# Designing a minibinder against Na+/H+ antiporter subunit E

The target is subunit E of a Na+/H+ antiporter from Nocardioidaceae, a type of membrane protein that exchanges sodium ions for protons. The sequence used here may cover just one domain.

Target sequence: MNRLAVTWRLPWFFVWFTAEVFRSSGVVMRDILTPAARATPRVVRLQVRSQSDAALTLLAALITLTPGTLTLGTRTHEGRRVLLVHTMYHPDGETALSSLHDMEDRMLRAFGTDR

Its site combines helical surfaces (F22 to I32 and A61 to L65), loops (T34 to P41, T66 to G68, and around M88) and strand residues such as L70 and H86. The binder is an 87-residue protein that faces this site with its second and third helices.

Starting binder: EEEAIEELIEEVLEEIAEEEDEDVKRAAAFLSIQAILLIKKALIIINNNDNDDDIQYGYYFLNYGVNKLRFYLGLIRLIKKFERERQ

A model of the two together, with the target as the first chain:
């Protein structure tokens, strides 16, 4: 359970996040330049693994900062914390949740938050 | 409604223009312009369509864009607050 903090993962996370912002921006710009194309707006319930309020807040902020996704709020559903996320450009809810869980996993690894 | 949206856009652009850090200014502009363009697209869809499905689709974009722009406005102001406190 105890590990040395892996501080080199933090710079890698920010590199990845920056690349994700650019990738997501490309999708948004394609939509703007393609007036006939239709986005796939939906709201998904992201059941989060983040255990602290700080981690939850950071994840919510990163989601909202990323083009194409927007955190609408938090809920407690059946004793579990969920984020309500508005996604615009994922083909289905499963893909949207997979992408959001991937971001959460990368964030948690980067901040060295092991149990 | 439309007046409030124009005021929000003007607020964001003004805050970006006032930012002294060129890296922050460029990042804020890059993200905020995307939201502004989606808001403008949404308003075109809403104003140029009569059928309810297309109008509702336009409102999904508008709500998304406005909320993104408000988030970016808040973030820019927070960054400016920290910049002042470091002086």
């Amino acid at each position: 359970m105890n590990r040395l903090a892996v501080t080199w993962r933090l710079p890698w996370f920010f590199v990845w996040f920056t690349a994700e912002v650019f990738r997501s921006s490309g999708v948004v710009m394609r939509d703007i330049l393609t007036p006939a194309a239709r986005a796939t707006p939906r709201v998904v319930r992201l059941q989060v693994r983040s255990q602290s309020d700080a981690a939850l807040t950071l994840l919510a902020a990163l989601i909202t900062l990323t083009p194409g996704t927007l955190t609408l709020g938090t809920r407690t559903h059946e004793g579990r914390r969920v984020l309500l996320v508005h996604t615009m450009y994922h083909p289905d809810g499963e893909t949207a949740l997979s992408s959001l869980h991937d971001m959460e996993d990368r964030m948690l690894r980067a901040f060295g938050t092991d149990r | 409604e439309e007046e409030a949206i124009e005021e929000l856009i003007e607020e964001v652009l003004e805050e970006i223009a006032e930012e002294e850090d060129e890296d922050v200014k460029r990042a804020a502009a890059f993200l905020s312009i995307q939201a502004i363009l989606l808001i403008k697209k949404a308003l075109i869809i809403i104003n140029n369509n009569d059928n309810d499905d297309d109008i509702q689709y336009g409102y999904y974009f508008l709500n998304y864009g406005v909320n993104k722009l408000r988030f970016y406005l808040g973030l820019i102001r927070l960054i400016k607050k920290f910049e002042r406190e470091r002086q």

Every structure and binding outcome here comes from computation, with nothing measured in a laboratory. Each mutant is built from and compared with the baseline, the best design so far. Mutations always refer to the binder.

## 1. N67Y and K68Q

Binder N67 rests against target L70, while K68 touches target T64 and L70 and hydrogen-bonds to the backbone of T64, T66 and T69. What happens when they become tyrosine and glutamine?

The modelled interaction gets much weaker, and the starting design remains the baseline. Y67 still meets L70, but Q68 keeps only the bond to T64. Lysine's charged tip suits a cluster of backbone carbonyls, so its loss is the likely cause, though the mutations are not tested separately.

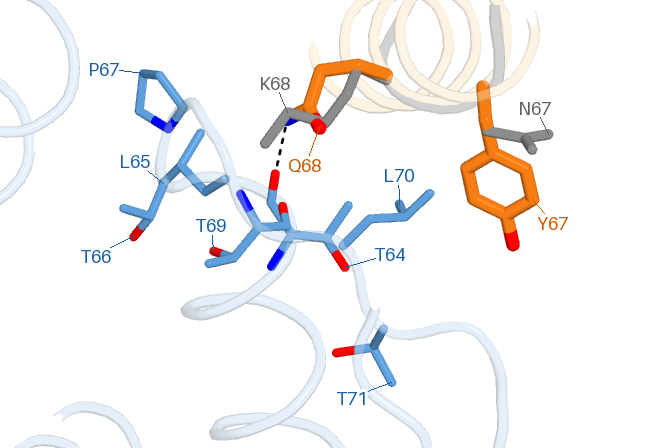
K68Q and N67Y near target T64, T66, T69 and L70, with old side chains gray, new ones orange and target residues blue. The close-ups each come from a single predicted structure, whose polar contacts are dashed; the text counts only contacts that most of the models share.

## 2. L38I and Y60V

Binder L38 lies against target V28 and I32, and Y60 against target P41. How does the design fare with isoleucine and valine there?

The modelled interaction is about the same, so the baseline stays. I38 keeps both partners, and V60 touches P41 and M88, while binder Y64 loses contact with target T69. A similar hydrophobic residue seems adequate at 38, and position 60 appears not to need a ring.

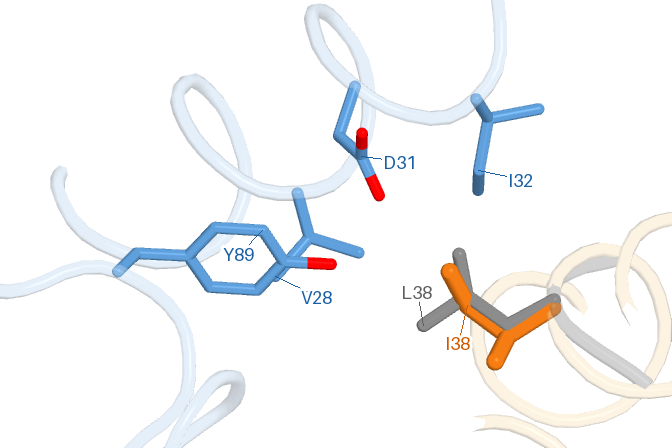
L38I beside target V28, D31, I32 and Y89.

## 3. L31W

Binder L31, on helix 2, sits against target P67. What does the larger tryptophan do here?

It makes the modelled interaction much weaker and is dropped. W31 leaves P67 for target V21 and L65, hydrogen-bonding to the L65 backbone. Binder Y72 loses its own bond and packing with L65, which suggests that the bulky ring displaces a useful neighbor.

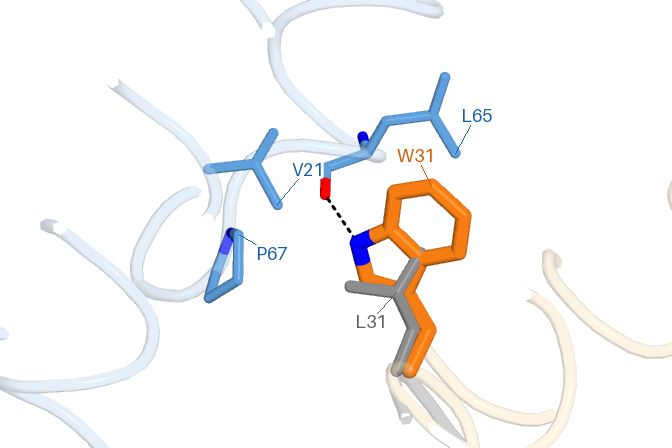
L31W with target V21, L65 and P67.

## 4. Y64T

Binder Y64 hydrogen-bonds to the backbone of target G68 and lies against G68, T69, L70 and M88. How does threonine, which also has a hydroxyl, compare?

The modelled interaction becomes much weaker, with no reliable placement of the binder, and Y64 stays. Threonine is probably too short to cover this surface or deliver its hydroxyl to G68.

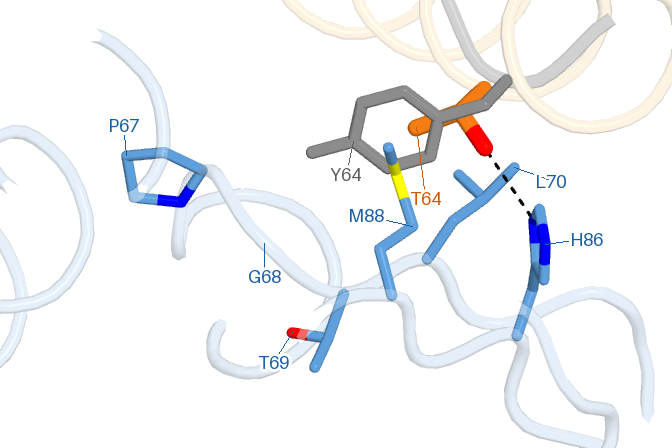
Y64T near target G68, T69, L70 and M88.

## 5. Y60D

Binder Y60, on helix 3, touches target P41. What follows from swapping its ring for a small acid?

The modelled interaction gets stronger, and Y60D enters the baseline. D60 still touches P41, so the contacts do not explain the gain. Together with the valine in mutant 2, this suggests that the ring is dispensable.

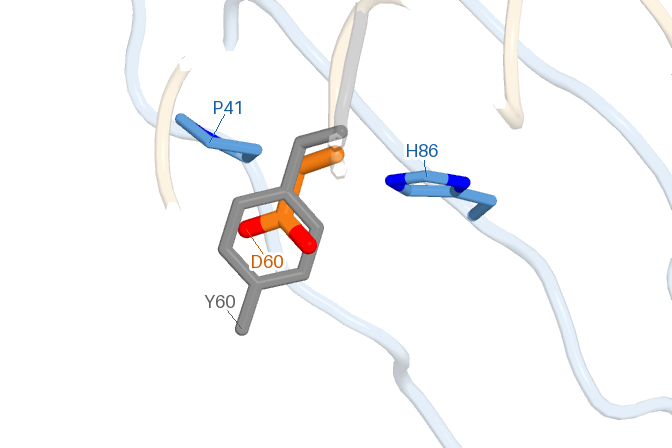
Y60D beside target P41 and H86.

## 6. E15D and I44R

Neither binder E15, on helix 1, nor I44, on helix 2, makes lasting contact with the target. What comes of shortening the acid and replacing the isoleucine with arginine?

The modelled interaction is essentially unchanged, and neither mutation is kept. The new residues also stay clear of the target, which probably explains the tolerance.

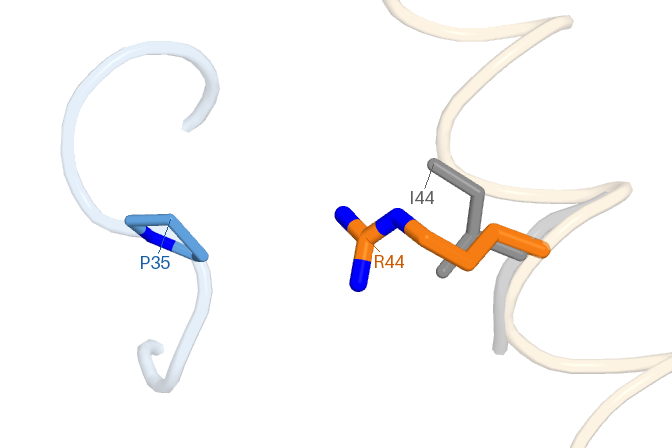
I44R with target P35.

## 7. L38V and K68I

Binder L38 covers target V28 and I32, and K68 bonds to the target backbone at T64, T66 and T69. What if both become branched hydrophobic residues, valine and isoleucine?

A much weaker modelled interaction results, without a dependable binding pose, so the baseline holds. Isoleucine's side chain cannot donate hydrogen bonds, a likely problem at 68. The shorter valine may also contribute.

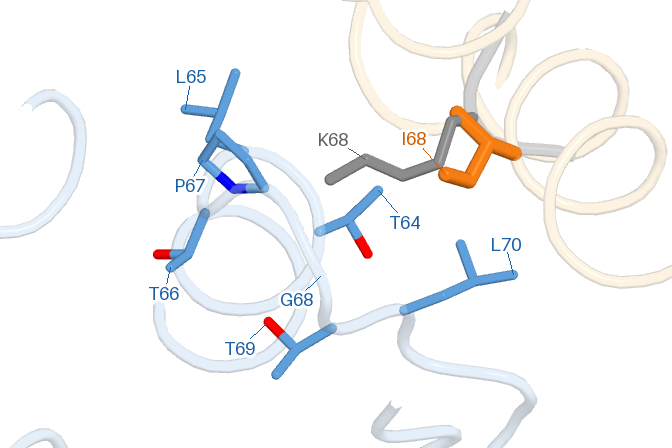
K68I near target T64, T66, T69 and L70.

## 8. F30Y and Y64R

Binder F30 rests on target F22 and S25, while Y64 spans target G68, T69, L70 and M88. What is the effect of tyrosine at 30 and arginine at 64?

The modelled interaction gets much weaker, the binder's position becomes uncertain, and both mutations are discarded. Arginine has length but, like threonine, lacks the aromatic ring that this surface seems to favor. The share due to F30Y is unknown.

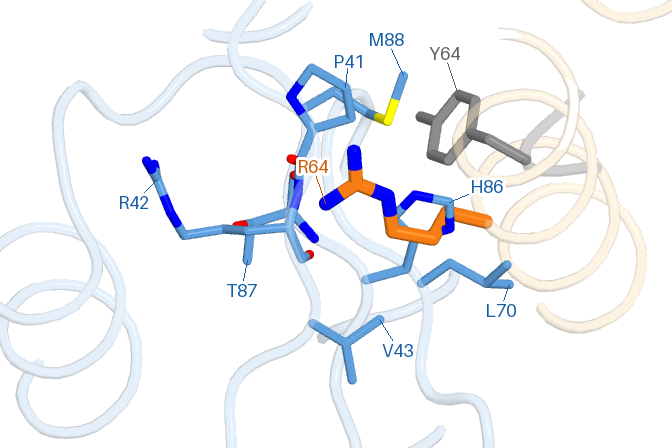
Y64R laid onto the earlier design's pose, near target P41, L70, H86 and M88.

## 9. L37G

Binder L37, on helix 2, leans on target I32. What happens when glycine removes the side chain?

The modelled interaction weakens, and the baseline keeps leucine. G37 only grazes I32, although binder Q34 gains contact with target M29 and K41 bonds to the target T34 backbone. In this sequence, those additions apparently do not offset the lost packing or glycine's cost to a helix.

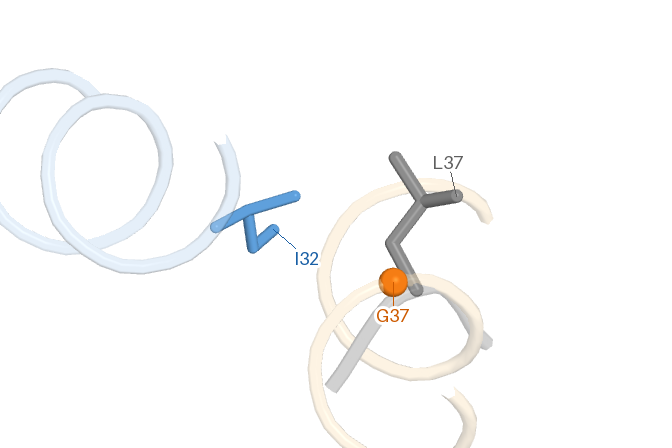
L37G beside target I32.

## 10. L75H

Binder L75, on helix 3, just brushes target L65. How does histidine fare in its place?

The modelled interaction is much weaker, no trustworthy pose emerges, and L75 stays. So light a contact does not explain the size of the loss. Perhaps leucine supports the binder's own fold or the hydrophobic surroundings of L65.

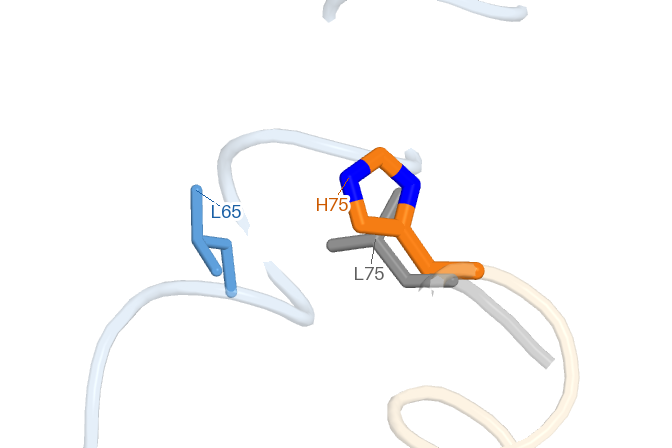
L75H laid onto the earlier design's pose, beside target L65.

## 11. L31Q and F61D

Binder L31 meets target P67, and F61 meets target A39 and M88. What does a polar pair, glutamine and aspartate, do at these positions?

It leaves the modelled interaction much weaker and the binding arrangement unresolved, so the baseline stands. Both mutations put polar groups against nonpolar partners, and D61 may also repel nearby target D31. Either could be responsible.

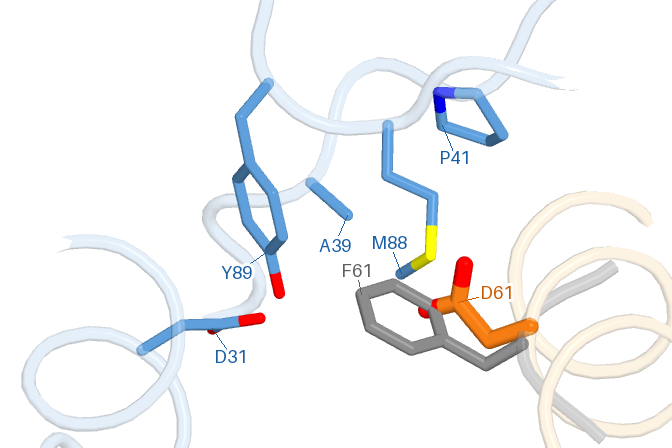
F61D near target D31, A39 and M88.

## 12. L38A and K68Q

Binder L38 contacts target V28 and I32, and K68 engages the target backbone around T66. How do alanine and glutamine compare?

The modelled interaction gets much weaker, with the binder no longer reliably placed, and neither is adopted. Alanine probably leaves the hydrophobic patch uncovered. Every mutant lacking K68 has fared badly, which points to the lysine, although each carries another mutation too.

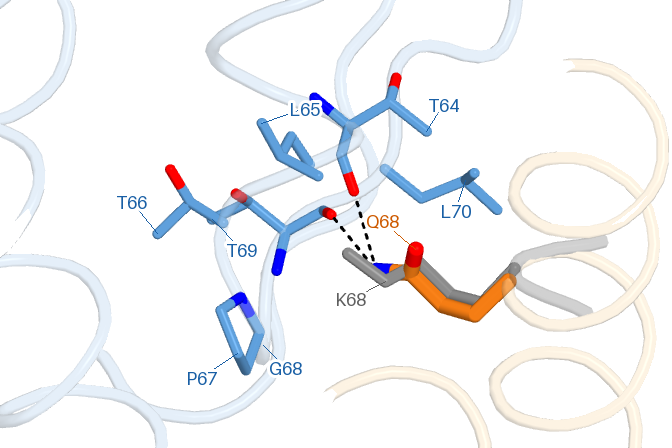
K68Q near target T64, T66, T69 and L70.

## 13. Y57T

Binder Y57 lies against target A39 and P41 and hydrogen-bonds to the A39 backbone. What changes with threonine?

The modelled interaction gets weaker, so Y57 is retained. T57 has no persistent target contact, presumably because it cannot reach the loop. Elsewhere, binder K41 gains a bond to the target T34 backbone, and Q34 loses touch with target V28.

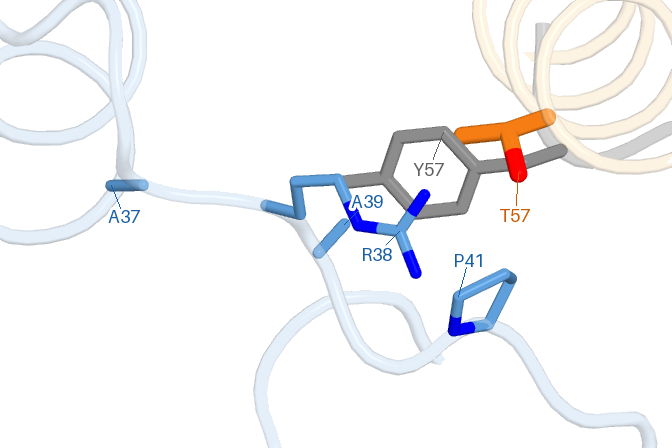
Y57T near target R38, A39 and P41.

## 14. Q34H and Y72S

Binder Q34 hydrogen-bonds to target S25 and touches S25 and V28, while Y72 rests on target L65 and bonds to its backbone. What do histidine and serine make of these roles?

The modelled interaction turns much weaker, no pose is dependable, and the baseline is unchanged. Serine probably cannot reach L65, echoing the contact lost in mutant 3. Histidine may also fit S25 less well than flexible glutamine.

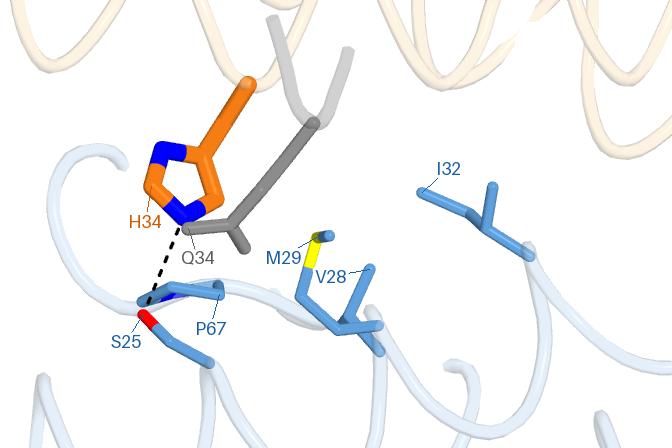
Q34H near target S25, V28 and M29.

## 15. F61L and N67Q

Binder F61 touches target A39 and M88, and N67 touches target L70. What results from leucine at 61 and glutamine at 67?

The modelled interaction strengthens, and both mutations join Y60D in the baseline. L61 only skims M88, and Q67 keeps L70. Binder K41 now touches target P35 and bonds to the backbone of T34 and A37, while binder Q34 loses target V28 and Y64 loses target T69. The smaller leucine may let the target loop settle around K41, but neither mutation can be credited alone.

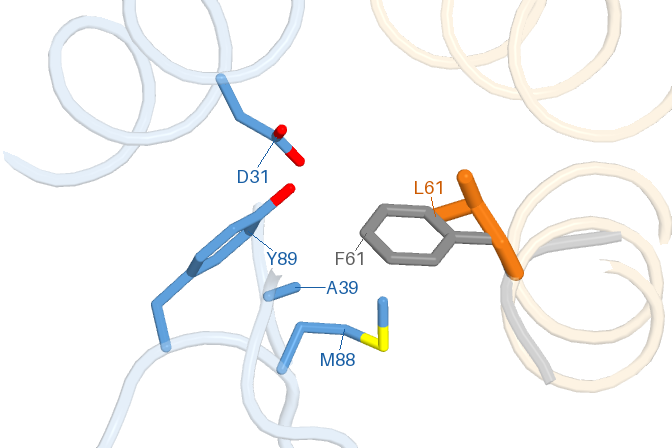
F61L near target D31, A39 and M88.

## 16. K41Q

Binder K41 forms a salt bridge with target D31, touches P35 and bonds to the backbone of D31, T34 and A37. How does neutral glutamine perform here?

The modelled interaction becomes much weaker and the pose unreliable, so K41 stays. Glutamine can donate hydrogen bonds, but it is shorter and cannot form the salt bridge. Charge and reach both probably matter.

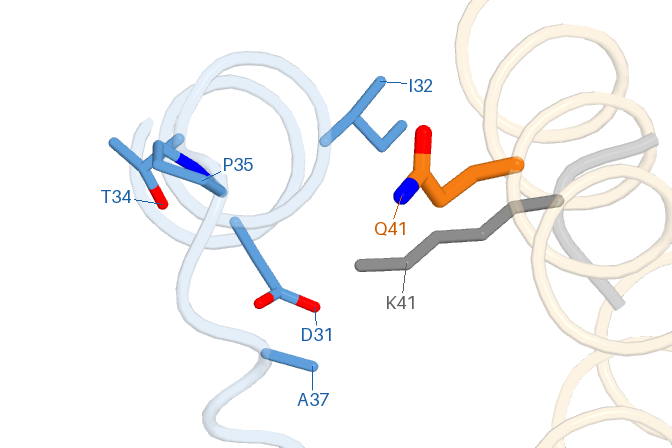
K41Q near target D31, T34, P35 and A37.

## 17. L37G and I44R

Binder L37 rests on target I32, and I44 has no lasting target contact. What happens when glycine and arginine arrive together on the current baseline?

The modelled interaction gets stronger, and both are carried forward. G37 hardly meets I32 and R44 makes no stable contact, but binder Q34 gains target V28, M29 and P67.

Removing leucine may let helix 2 settle closer. Yet L37G alone weakened the modelled interaction in mutant 9, and I44R with E15D changed little. Any benefit therefore seems to depend on the pairing, on the intervening F61L and N67Q, or on both.

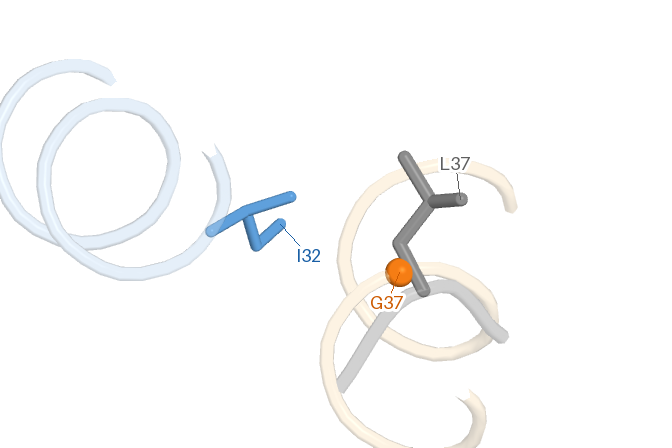
L37G beside target I32.

## 18. E1S and D54P

Binder E1 sits in a terminal loop without lasting target contact, while D54, on helix 3, forms a salt bridge with target R38. What do serine and proline bring?

They make the modelled interaction weaker and are set aside. Neither holds a target contact. Binder K41 trades target P35 and A37 for a backbone bond to A36, and Y57 trades packing against target R38 for contact with A37 and a bond to the R38 backbone. The missing salt bridge is the likeliest cause, perhaps with proline disturbing the helix.

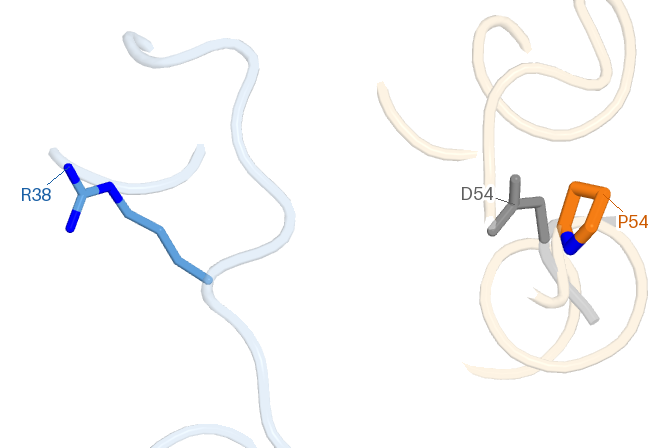
D54P beside target R38.

## 19. S32M and K81A

Binder S32, on helix 2, and K81, on helix 3, have no persistent target partners. What is the effect of methionine and alanine there?

The modelled interaction gets weaker, leaving the baseline as it is. Neither new residue engages the target, so the contacts offer no explanation. An effect on the binder's own fold is possible.

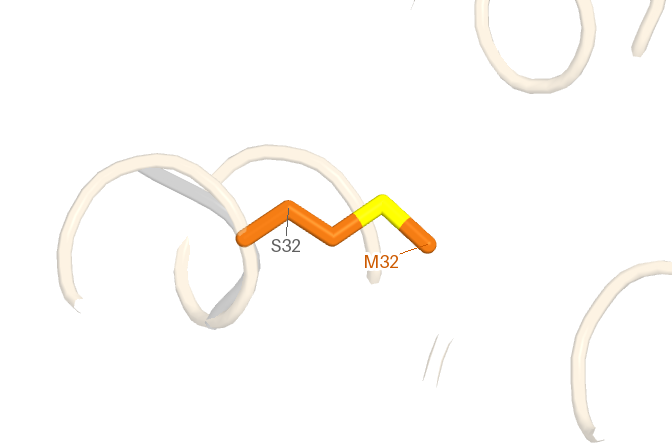
S32M, with no target residue close enough to be drawn.

## What this target wants from a binder

The best design is mutant 17, which carries L37G, I44R, Y60D, F61L and N67Q. Its modelled interaction is much stronger than that of the starting design, and its interface is predicted with confidence.

Final binder: EEEAIEELIEEVLEEIAEEEDEDVKRAAAFLSIQAIGLIKKALRIINNNDNDDDIQYGYDLLNYGVQKLRFYLGLIRLIKKFERERQ

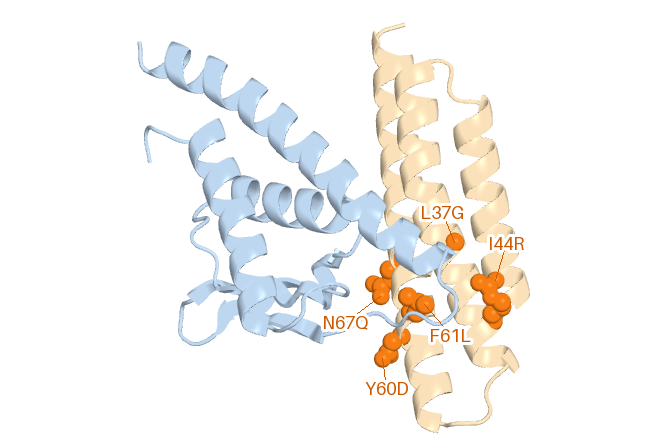
The final complex, with the target pale blue, the binder pale orange and side chains that differ from the start as orange spheres.

The predictions favor lysines where the target exposes backbone carbonyls: binder K41 at target D31, T34 and A37, and K68 at target T64, T66 and T69. They favor tyrosines that combine packing with a backbone hydrogen bond: binder Y57 at target A39, Y64 at target G68 and Y72 at target L65. The evidence for K68 and Y72 comes from paired mutations and indirect effects.

Medium-sized hydrophobic residues suit binder position 31 against target P67, position 38 against V28 and I32, position 61 against M88, and position 75 near L65. Binder Q34 bonds to target S25, and D54 pairs with target R38. Binder F30 covers target F22, and the untested F71 covers target A61, T64 and L65. Aspartate is favored over tyrosine at binder position 60, while G37 helps only in combination with other mutations.

The predictions argue against neutralizing the two lysines, shortening the three tyrosines, crowding position 31 or putting polar groups on the hydrophobic contacts. They also caution against assuming that a residue with little target contact is free to change.